Interviewer: The target is a DUF3144 domain-containing protein from the Telluria group.

Target sequence: MSEQATQQQQNDDQKFFENIDAYIALANAHENSNKGAPQLVGASLLFAAARYNIFLVARAQGDLETYNGKKEEAKSYFMDQFSKMFDDNWNDYNQHFEQYRNQK

Starting nanobody, numbered sequentially: QVQLQESGGGLVQAGGSLRLSCAASGSTFLILAAGWYRQAPGKEREQVAGIVGFVDTNYADSVKGRFTISRDNDTVYLQMNSLKPEDTAVYYCAARVLRLGGSSTIQLYWGQGTQVTVSS

Co-folded model of the target and the binder:
Amino acid sequence: MSEQATQQQQNDDQKFFENIDAYIALANAHENSNKGAPQLVGASLLFAAARYNIFLVARAQGDLETYNGKKEEAKSYFMDQFSKMFDDNWNDYNQHFEQYRNQK
Amino acid sequence: QVQLQESGGGLVQAGGSLRLSCAASGSTFLILAAGWYRQAPGKEREQVAGIVGFVDTNYADSVKGRFTISRDNDTVYLQMNSLKPEDTAVYYCAARVLRLGGSSTIQLYWGQGTQVTVSS
Repeated sequence: MSEQATQQQQNDDQKFFENIDAYIALANAHENSNKGAPQLVGASLLFAAARYNIFLVARAQGDLETYNGKKEEAKSYFMDQFSKMFDDNWNDYNQHFEQYRNQK
Repeated sequence: QVQLQESGGGLVQAGGSLRLSCAASGSTFLILAAGWYRQAPGKEREQVAGIVGFVDTNYADSVKGRFTISRDNDTVYLQMNSLKPEDTAVYYCAARVLRLGGSSTIQLYWGQGTQVTVSS
């Protein structure tokens, strides 16, 4: 395996976690600002995640028929992915509840 | 711990088709990216297809238009059409996997390989 391929894979892994942190930082900024509509931040994040991922699915299809044919597979994929992420974050908060409540 | 298991290899005549599957099992995980690699005797292993997320695919020039990578949550597929004798190789699945539970980490896993033989 080439050294370049290994470094690119490690760089991509680091960017994944950095992107997560950046999205959360933006949500926190909106929560702390009247211009960010604090009460709607969680809902806005959920909608944006769905919207952007459907954009990616649609971009990869050559036409409307192919796009429509992907619906059940895409829905099943994203629902299962979210379910696993939800459980993992719930358990993390469970384990660190007092620590995380006292932050900020 | 995550394990990858390939299936669907075998012997096929030139011009034929095969569909490979790579099933992931183990502790709770998310497959972030996956690929199919092949190695013919005396040659270096090469990536023939990759997928990032659900739909972001790429292909080696030698298989473009003939092979299609796809996936669901726990399984990665390679549809191989218009097979040629030059496609004869051991095919390996590899995946970059986010392991969940405790410390979340990304690790690379490989399958054990499945033989594809294309006769003239």

Designer: All structures and effects here come from computational prediction of the interface, not from measurement.

Interviewer: What happens with R96E and I106V, both in the binder's CDR3?

Designer: R96 forms a salt bridge with target D13 and a hydrogen bond with Q9, while I106 rests against target D13, F16 and F17. The pair is computed to be unfavorable, with no reliable pose. Glutamate may repel D13 and valine may leave a gap, but their effects can't be separated.

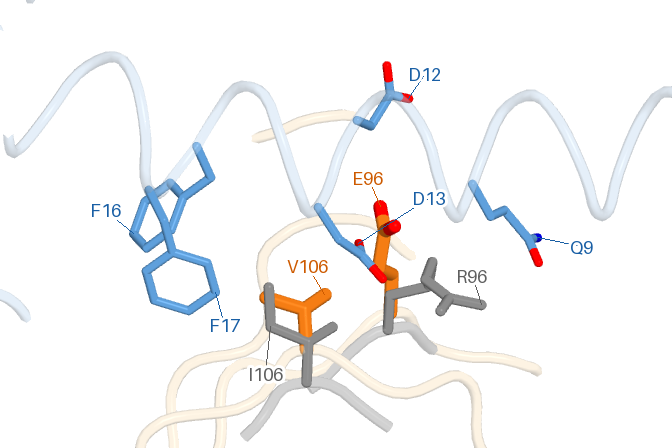
R96E and I106V near target Q9, D13, F16 and F17, with old side chains gray, new ones orange and target residues blue. These views use one predicted model apiece and draw its polar contacts as dashes; the text goes by what most predictions agree on, which may be fewer bonds.

Interviewer: And R96N alone?

Designer: This replaces the same arginine facing target Q9 and D13. It too is computed to be unfavorable, and the placement is uncertain. Asparagine is short and neutral, so simply losing arginine's reach and charge seems costly.

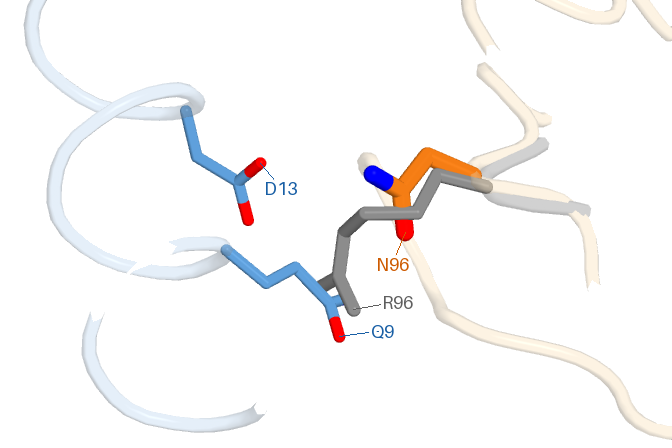
R96N beside target Q9 and D13.

Interviewer: How about L30V in CDR1 with S104G in CDR3?

Designer: L30 lies against target Q81, K84 and M85, and S104 only grazes target F17 and D88. The computed effect is unfavorable, without a dependable pose. Valine may fall short of that patch, or glycine may loosen the loop.

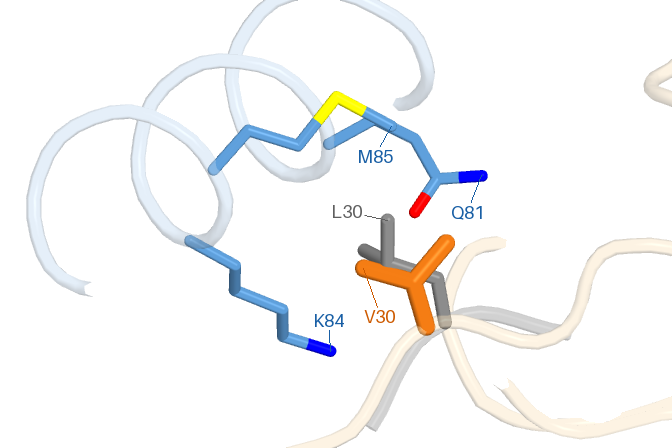
L30V with target Q81, K84 and M85.

Interviewer: What about F54Y in CDR2 and G101A in CDR3?

Designer: F54 sits on target E73, A74 and Y77, and the backbone of G101 hydrogen-bonds to target D88. Together they are computed to be neutral, so the starting design remains the current lead. Tyrosine keeps the ring contacts and adds hydrogen bonds to E73 and the A74 backbone, but A101 has no lasting contact. A gain and a loss may cancel.

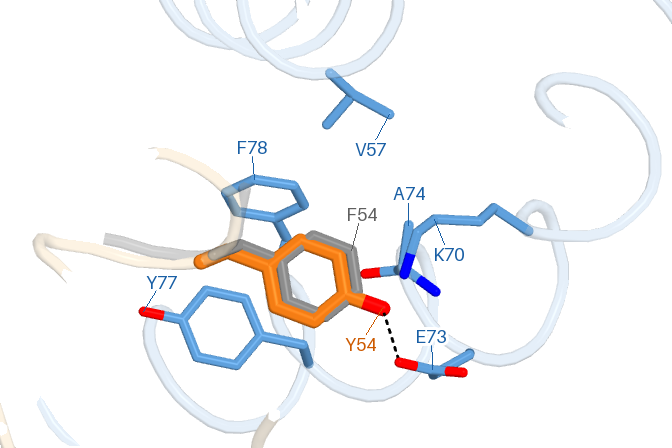
F54Y among target V57, K70, E73, A74, Y77 and F78.

Interviewer: Suppose F54Y is paired with L108S in CDR3 instead?

Designer: F54 starts on the same helix, and L108 has no consistent target contact. This design is computed to be favorable and becomes the current lead, carrying both mutations. Y54 makes both hydrogen bonds again and also touches target V57, though binder N73 loses contact with target Y77. S108 stays free. The hydroxyl is a plausible cause, since it adds polar bonds without giving up the ring, but the serine may contribute.

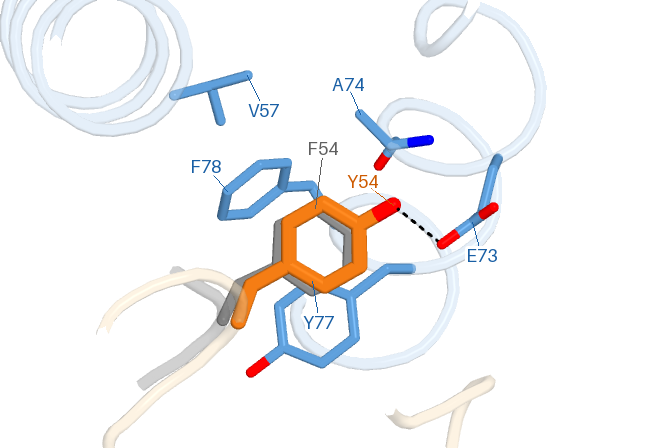
F54Y with target V57, E73, A74, Y77 and F78.

Interviewer: What does V55I do next door?

Designer: V55 nestles against target V57 and A60. The mutation is computed to be unfavorable. Isoleucine touches the same two residues, so the contacts don't explain it, though room may be limited.

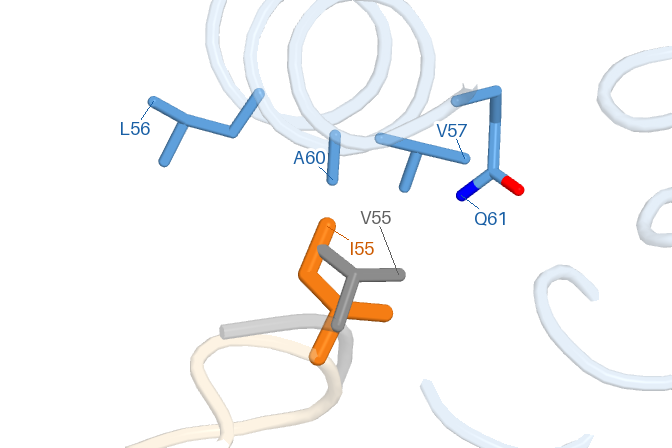
V55I near target L56, V57, A60 and Q61.

Interviewer: And L30Q?

Designer: That is the leucine on target Q81, K84 and M85. The result is computed to be strongly unfavorable, and no trustworthy pose emerges. Methionine and the carbon stem of lysine offer a greasy surface that probably suits leucine better than a polar amide. The earlier valine design suggests that length may matter too.

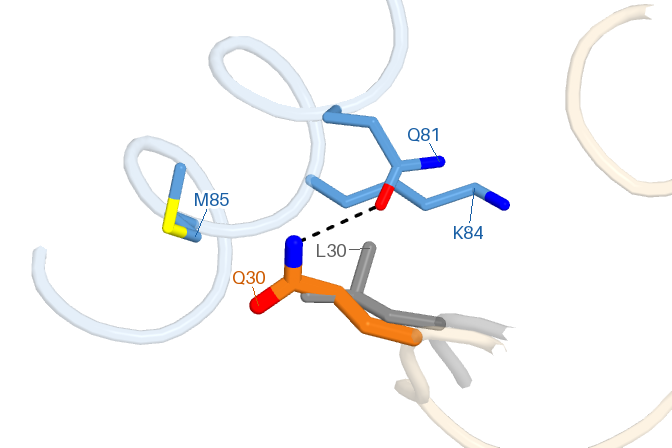
L30Q facing target Q81, K84 and M85.

Interviewer: What about G53F in CDR2?

Designer: G53 just brushes target Y77. Phenylalanine there is computed to be highly unfavorable, leaving the binder's position unresolved. A large hydrophobic ring may crowd the interface or distort the loop that presents Y54.

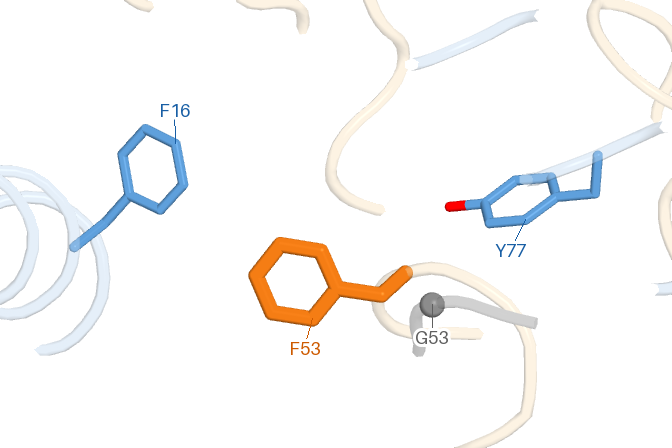
G53F near target F16 and Y77.

Interviewer: How does I106L fare?

Designer: In the current lead, I106 contacts target D13 and F17. The swap is computed to be unfavorable. Leucine keeps both partners, so the contacts give no clear cause. Isoleucine's branch near the backbone may simply fit better.

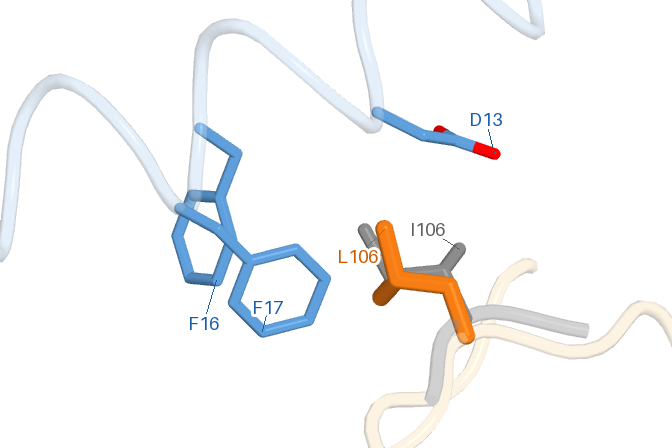
I106L with target D13, F16 and F17.

Interviewer: And G53L together with L100F in CDR3?

Designer: G53 has its light touch on target Y77, and L100 leans on target K84 and D88. The combination is computed to be very unfavorable, with no credible pose. Leucine at 53 may repeat phenylalanine's problem, but the ring at 100 could also be responsible.

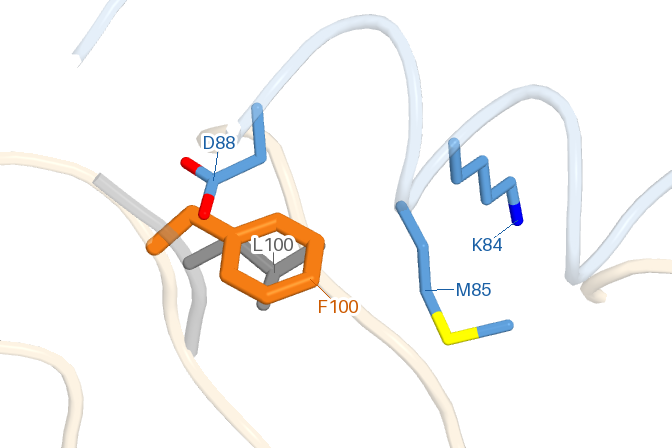
L100F beside target K84, M85 and D88.

Interviewer: What comes of L98W and S108T, both in CDR3?

Designer: L98 covers target F16 and F17, while S108 makes no regular contact. These are computed to be favorable, and both enter the current lead. W98 keeps the phenylalanines and extends to target I20, and T108 skims target Q9. Elsewhere, binder T28 gains target K84 and binder V55 gains target L56. The broad indole probably covers the hydrophobic patch more fully, though this design doesn't isolate it.

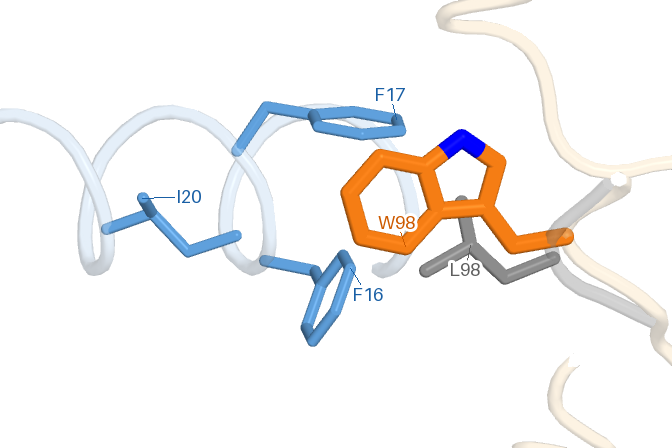
L98W with target F16, F17 and I20.

Interviewer: What about V55L with L100K?

Designer: V55 now meets target L56, V57 and A60, and L100 meets target K84 and D88. This is computed to be sharply unfavorable, and the pose is unreliable. Lysine could pair with D88 but would also sit near the positive K84, while leucine may be too large at 55. Either could be the cause.

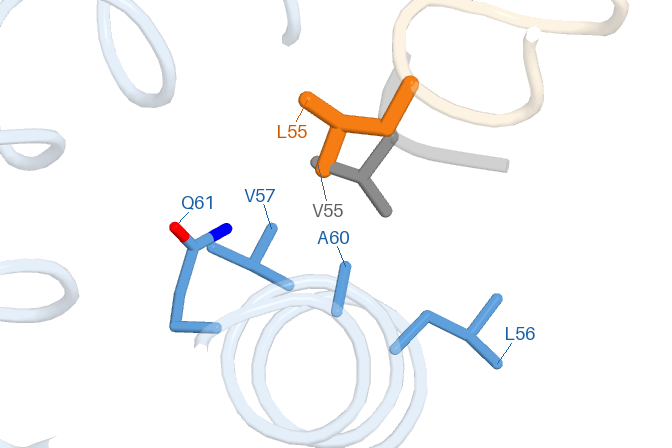
V55L near target L56, V57, A60 and Q61.

Interviewer: And L100Y with T108N?

Designer: L100 again starts against target K84 and D88, and T108 is at the fringe of target Q9. The computed outcome is strongly unfavorable, with no settled placement. Both designs with an aromatic ring at 100 suggest a poor fit there, but each includes another mutation.

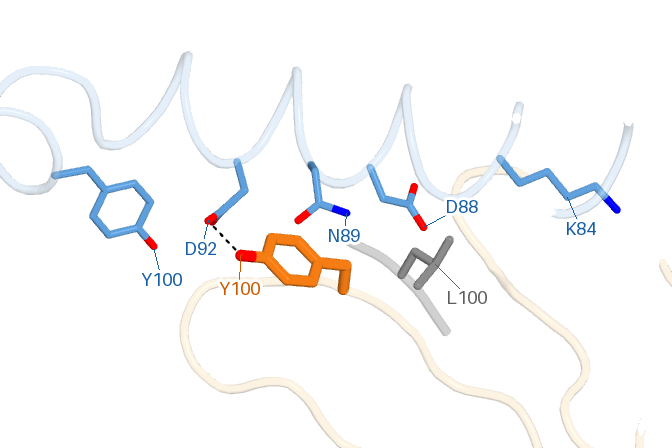
Binder mutation L100Y near the target's K84, D88, N89, D92 and Y100.

Interviewer: How about Y54E and R96K?

Designer: Y54 touches target V57, E73, A74, Y77 and F78 and makes its two hydrogen bonds. R96 lies along target Q9 and pairs with D13. Replacing both is computed to be heavily unfavorable, and no convincing pose remains. Glutamate removes the ring and brings a negative charge toward E73, which seems the likelier cause. Lysine keeps arginine's charge, but may not match its geometry.

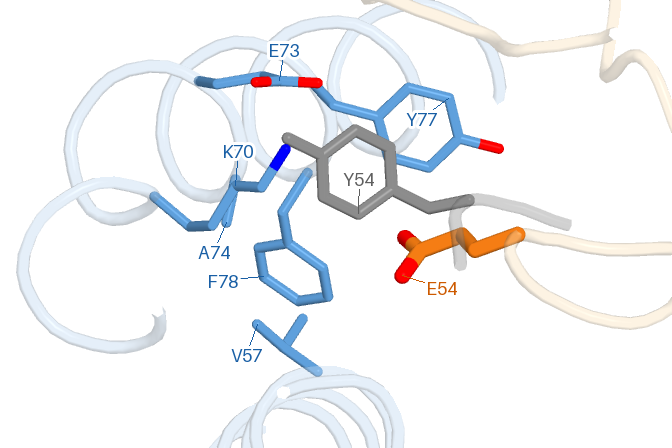
Y54E among target V57, K70, E73, A74, Y77 and F78.

Interviewer: What does S104R do?

Designer: S104 makes only glancing contact with target F17. Arginine is computed to be favorable and joins the current lead. It lies against F17 and forms a salt bridge with target D21, although binder L100 loses contact with target K84. The long side chain probably does two jobs, covering the ring while delivering a positive charge to the acid beyond it.

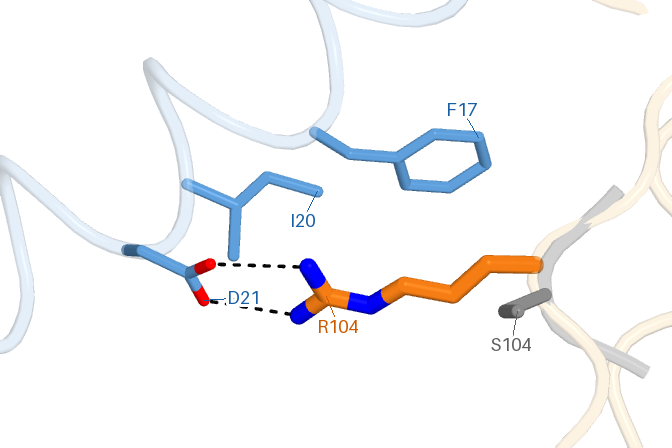
S104R with target F17, I20 and D21.

Interviewer: And G53D?

Designer: This is the glycine at the edge of target Y77. The mutation is computed to be neutral, so the current lead keeps glycine. Aspartate hydrogen-bonds to Y77, perhaps just repaying the cost of burying a charge. The position evidently can accept a short polar side chain, unlike the larger phenylalanine.

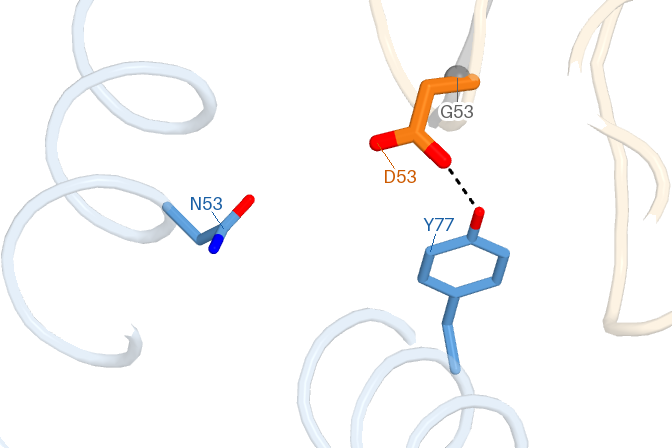
Binder mutation G53D near the target's N53 and Y77.

Interviewer: What about Q107D and T108S in CDR3?

Designer: In the current lead, Q107 touches target S2, and T108 shares a backbone-to-backbone hydrogen bond with target E3. The pair is computed to make little difference and isn't kept. D107 only grazes S2, while S108 retains the bond, which needs no particular side chain.

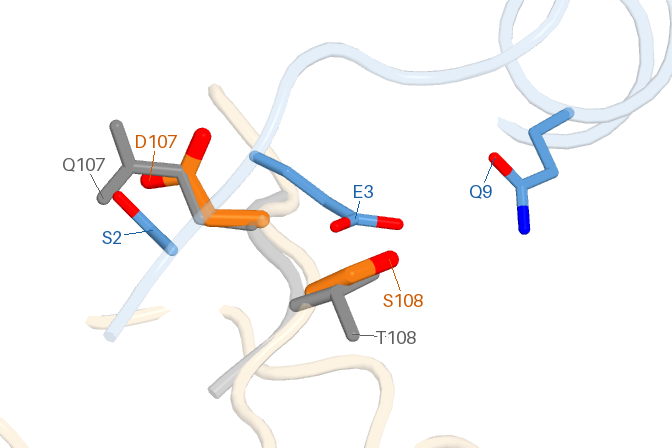
Q107D and T108S near target S2, E3 and Q9.

Interviewer: And T108S with S103R, also in CDR3?

Designer: T108 has that backbone bond to target E3, and S103 has no persistent partner. The computed effect is again neutral, leaving the current lead unchanged. R103 finds no partner either, S108 trades the bond for light touches on target M1, S2, E3 and Q9, and binder L100 regains target K84. An added arginine seems to offer little without an acid to pair with.

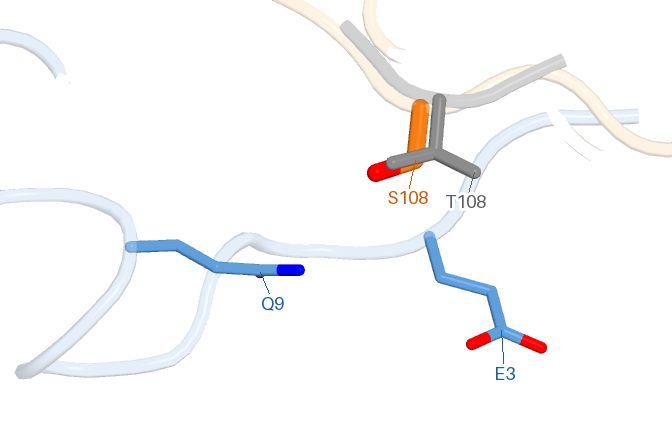
T108S beside target E3 and Q9.

Interviewer: What happens with L100I and R104N?

Designer: L100 contacts target D88, and R104 lies on target F17 and pairs with D21. This design is computed to be strongly unfavorable. I100 keeps D88 and N104 keeps F17, but the salt bridge is gone. Binder T28 also loses target K84, and binder Y54 loses target K70. The missing salt bridge is a likely cause, though isoleucine may share the blame.

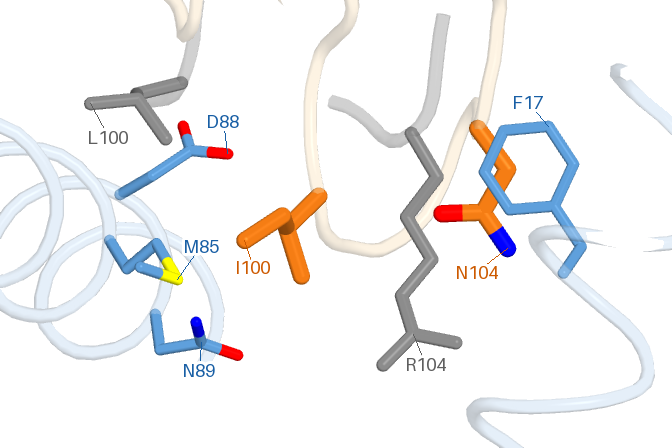
L100I and R104N near target F17, M85, D88 and N89, with the old binder laid onto the new pose.

Interviewer: Which design comes out best overall?

Designer: The current lead, which differs from the start by F54Y, L98W, S104R and L108T. It is computed to be far more favorable than the start, with a confidently predicted interface.

Final sequence: QVQLQESGGGLVQAGGSLRLSCAASGSTFLILAAGWYRQAPGKEREQVAGIVGYVDTNYADSVKGRFTISRDNDTVYLQMNSLKPEDTAVYYCAARVWRLGGSRTIQTYWGQGTQVTVSS

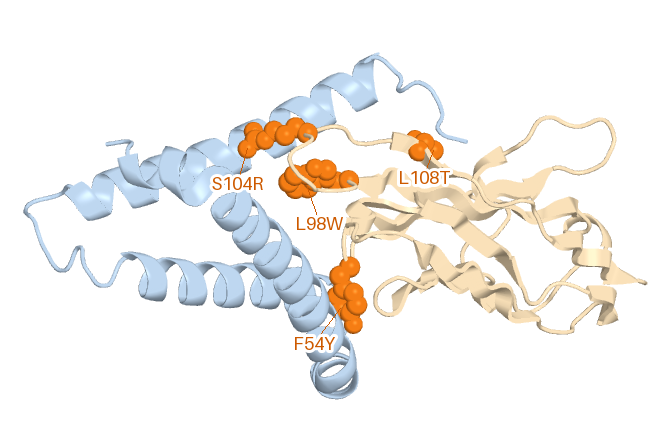
The whole final complex, with the target pale blue, the binder pale orange and side chains that differ from the start as orange spheres.

Interviewer: So what does this target want from a binder?

Designer: The predictions favor hydrophobic cover on target F16, F17 and I20, flanked by positive charges. The binder's W98, L32 and I106 supply the cover, while its R96 and R104 pair with target D13 and D21.

On the target's other helices, they favor tyrosine at binder 54, with its ring against Y77 and hydrogen bonds to E73 and A74. A compact valine at binder 55 suits target L56, V57 and A60, and leucine at binder 30 suits target K84 and M85. At target D88, they support keeping binder L100 and G101, although the evidence comes only from paired mutations. Binder 103, 107 and 108 look more forgiving.

They argue against bulky hydrophobic residues at binder 53, a polar amide at 30, and removing either arginine's charge. Even close swaps such as V55I and I106L are computed to be unfavorable, so side-chain shape appears to matter alongside chemistry.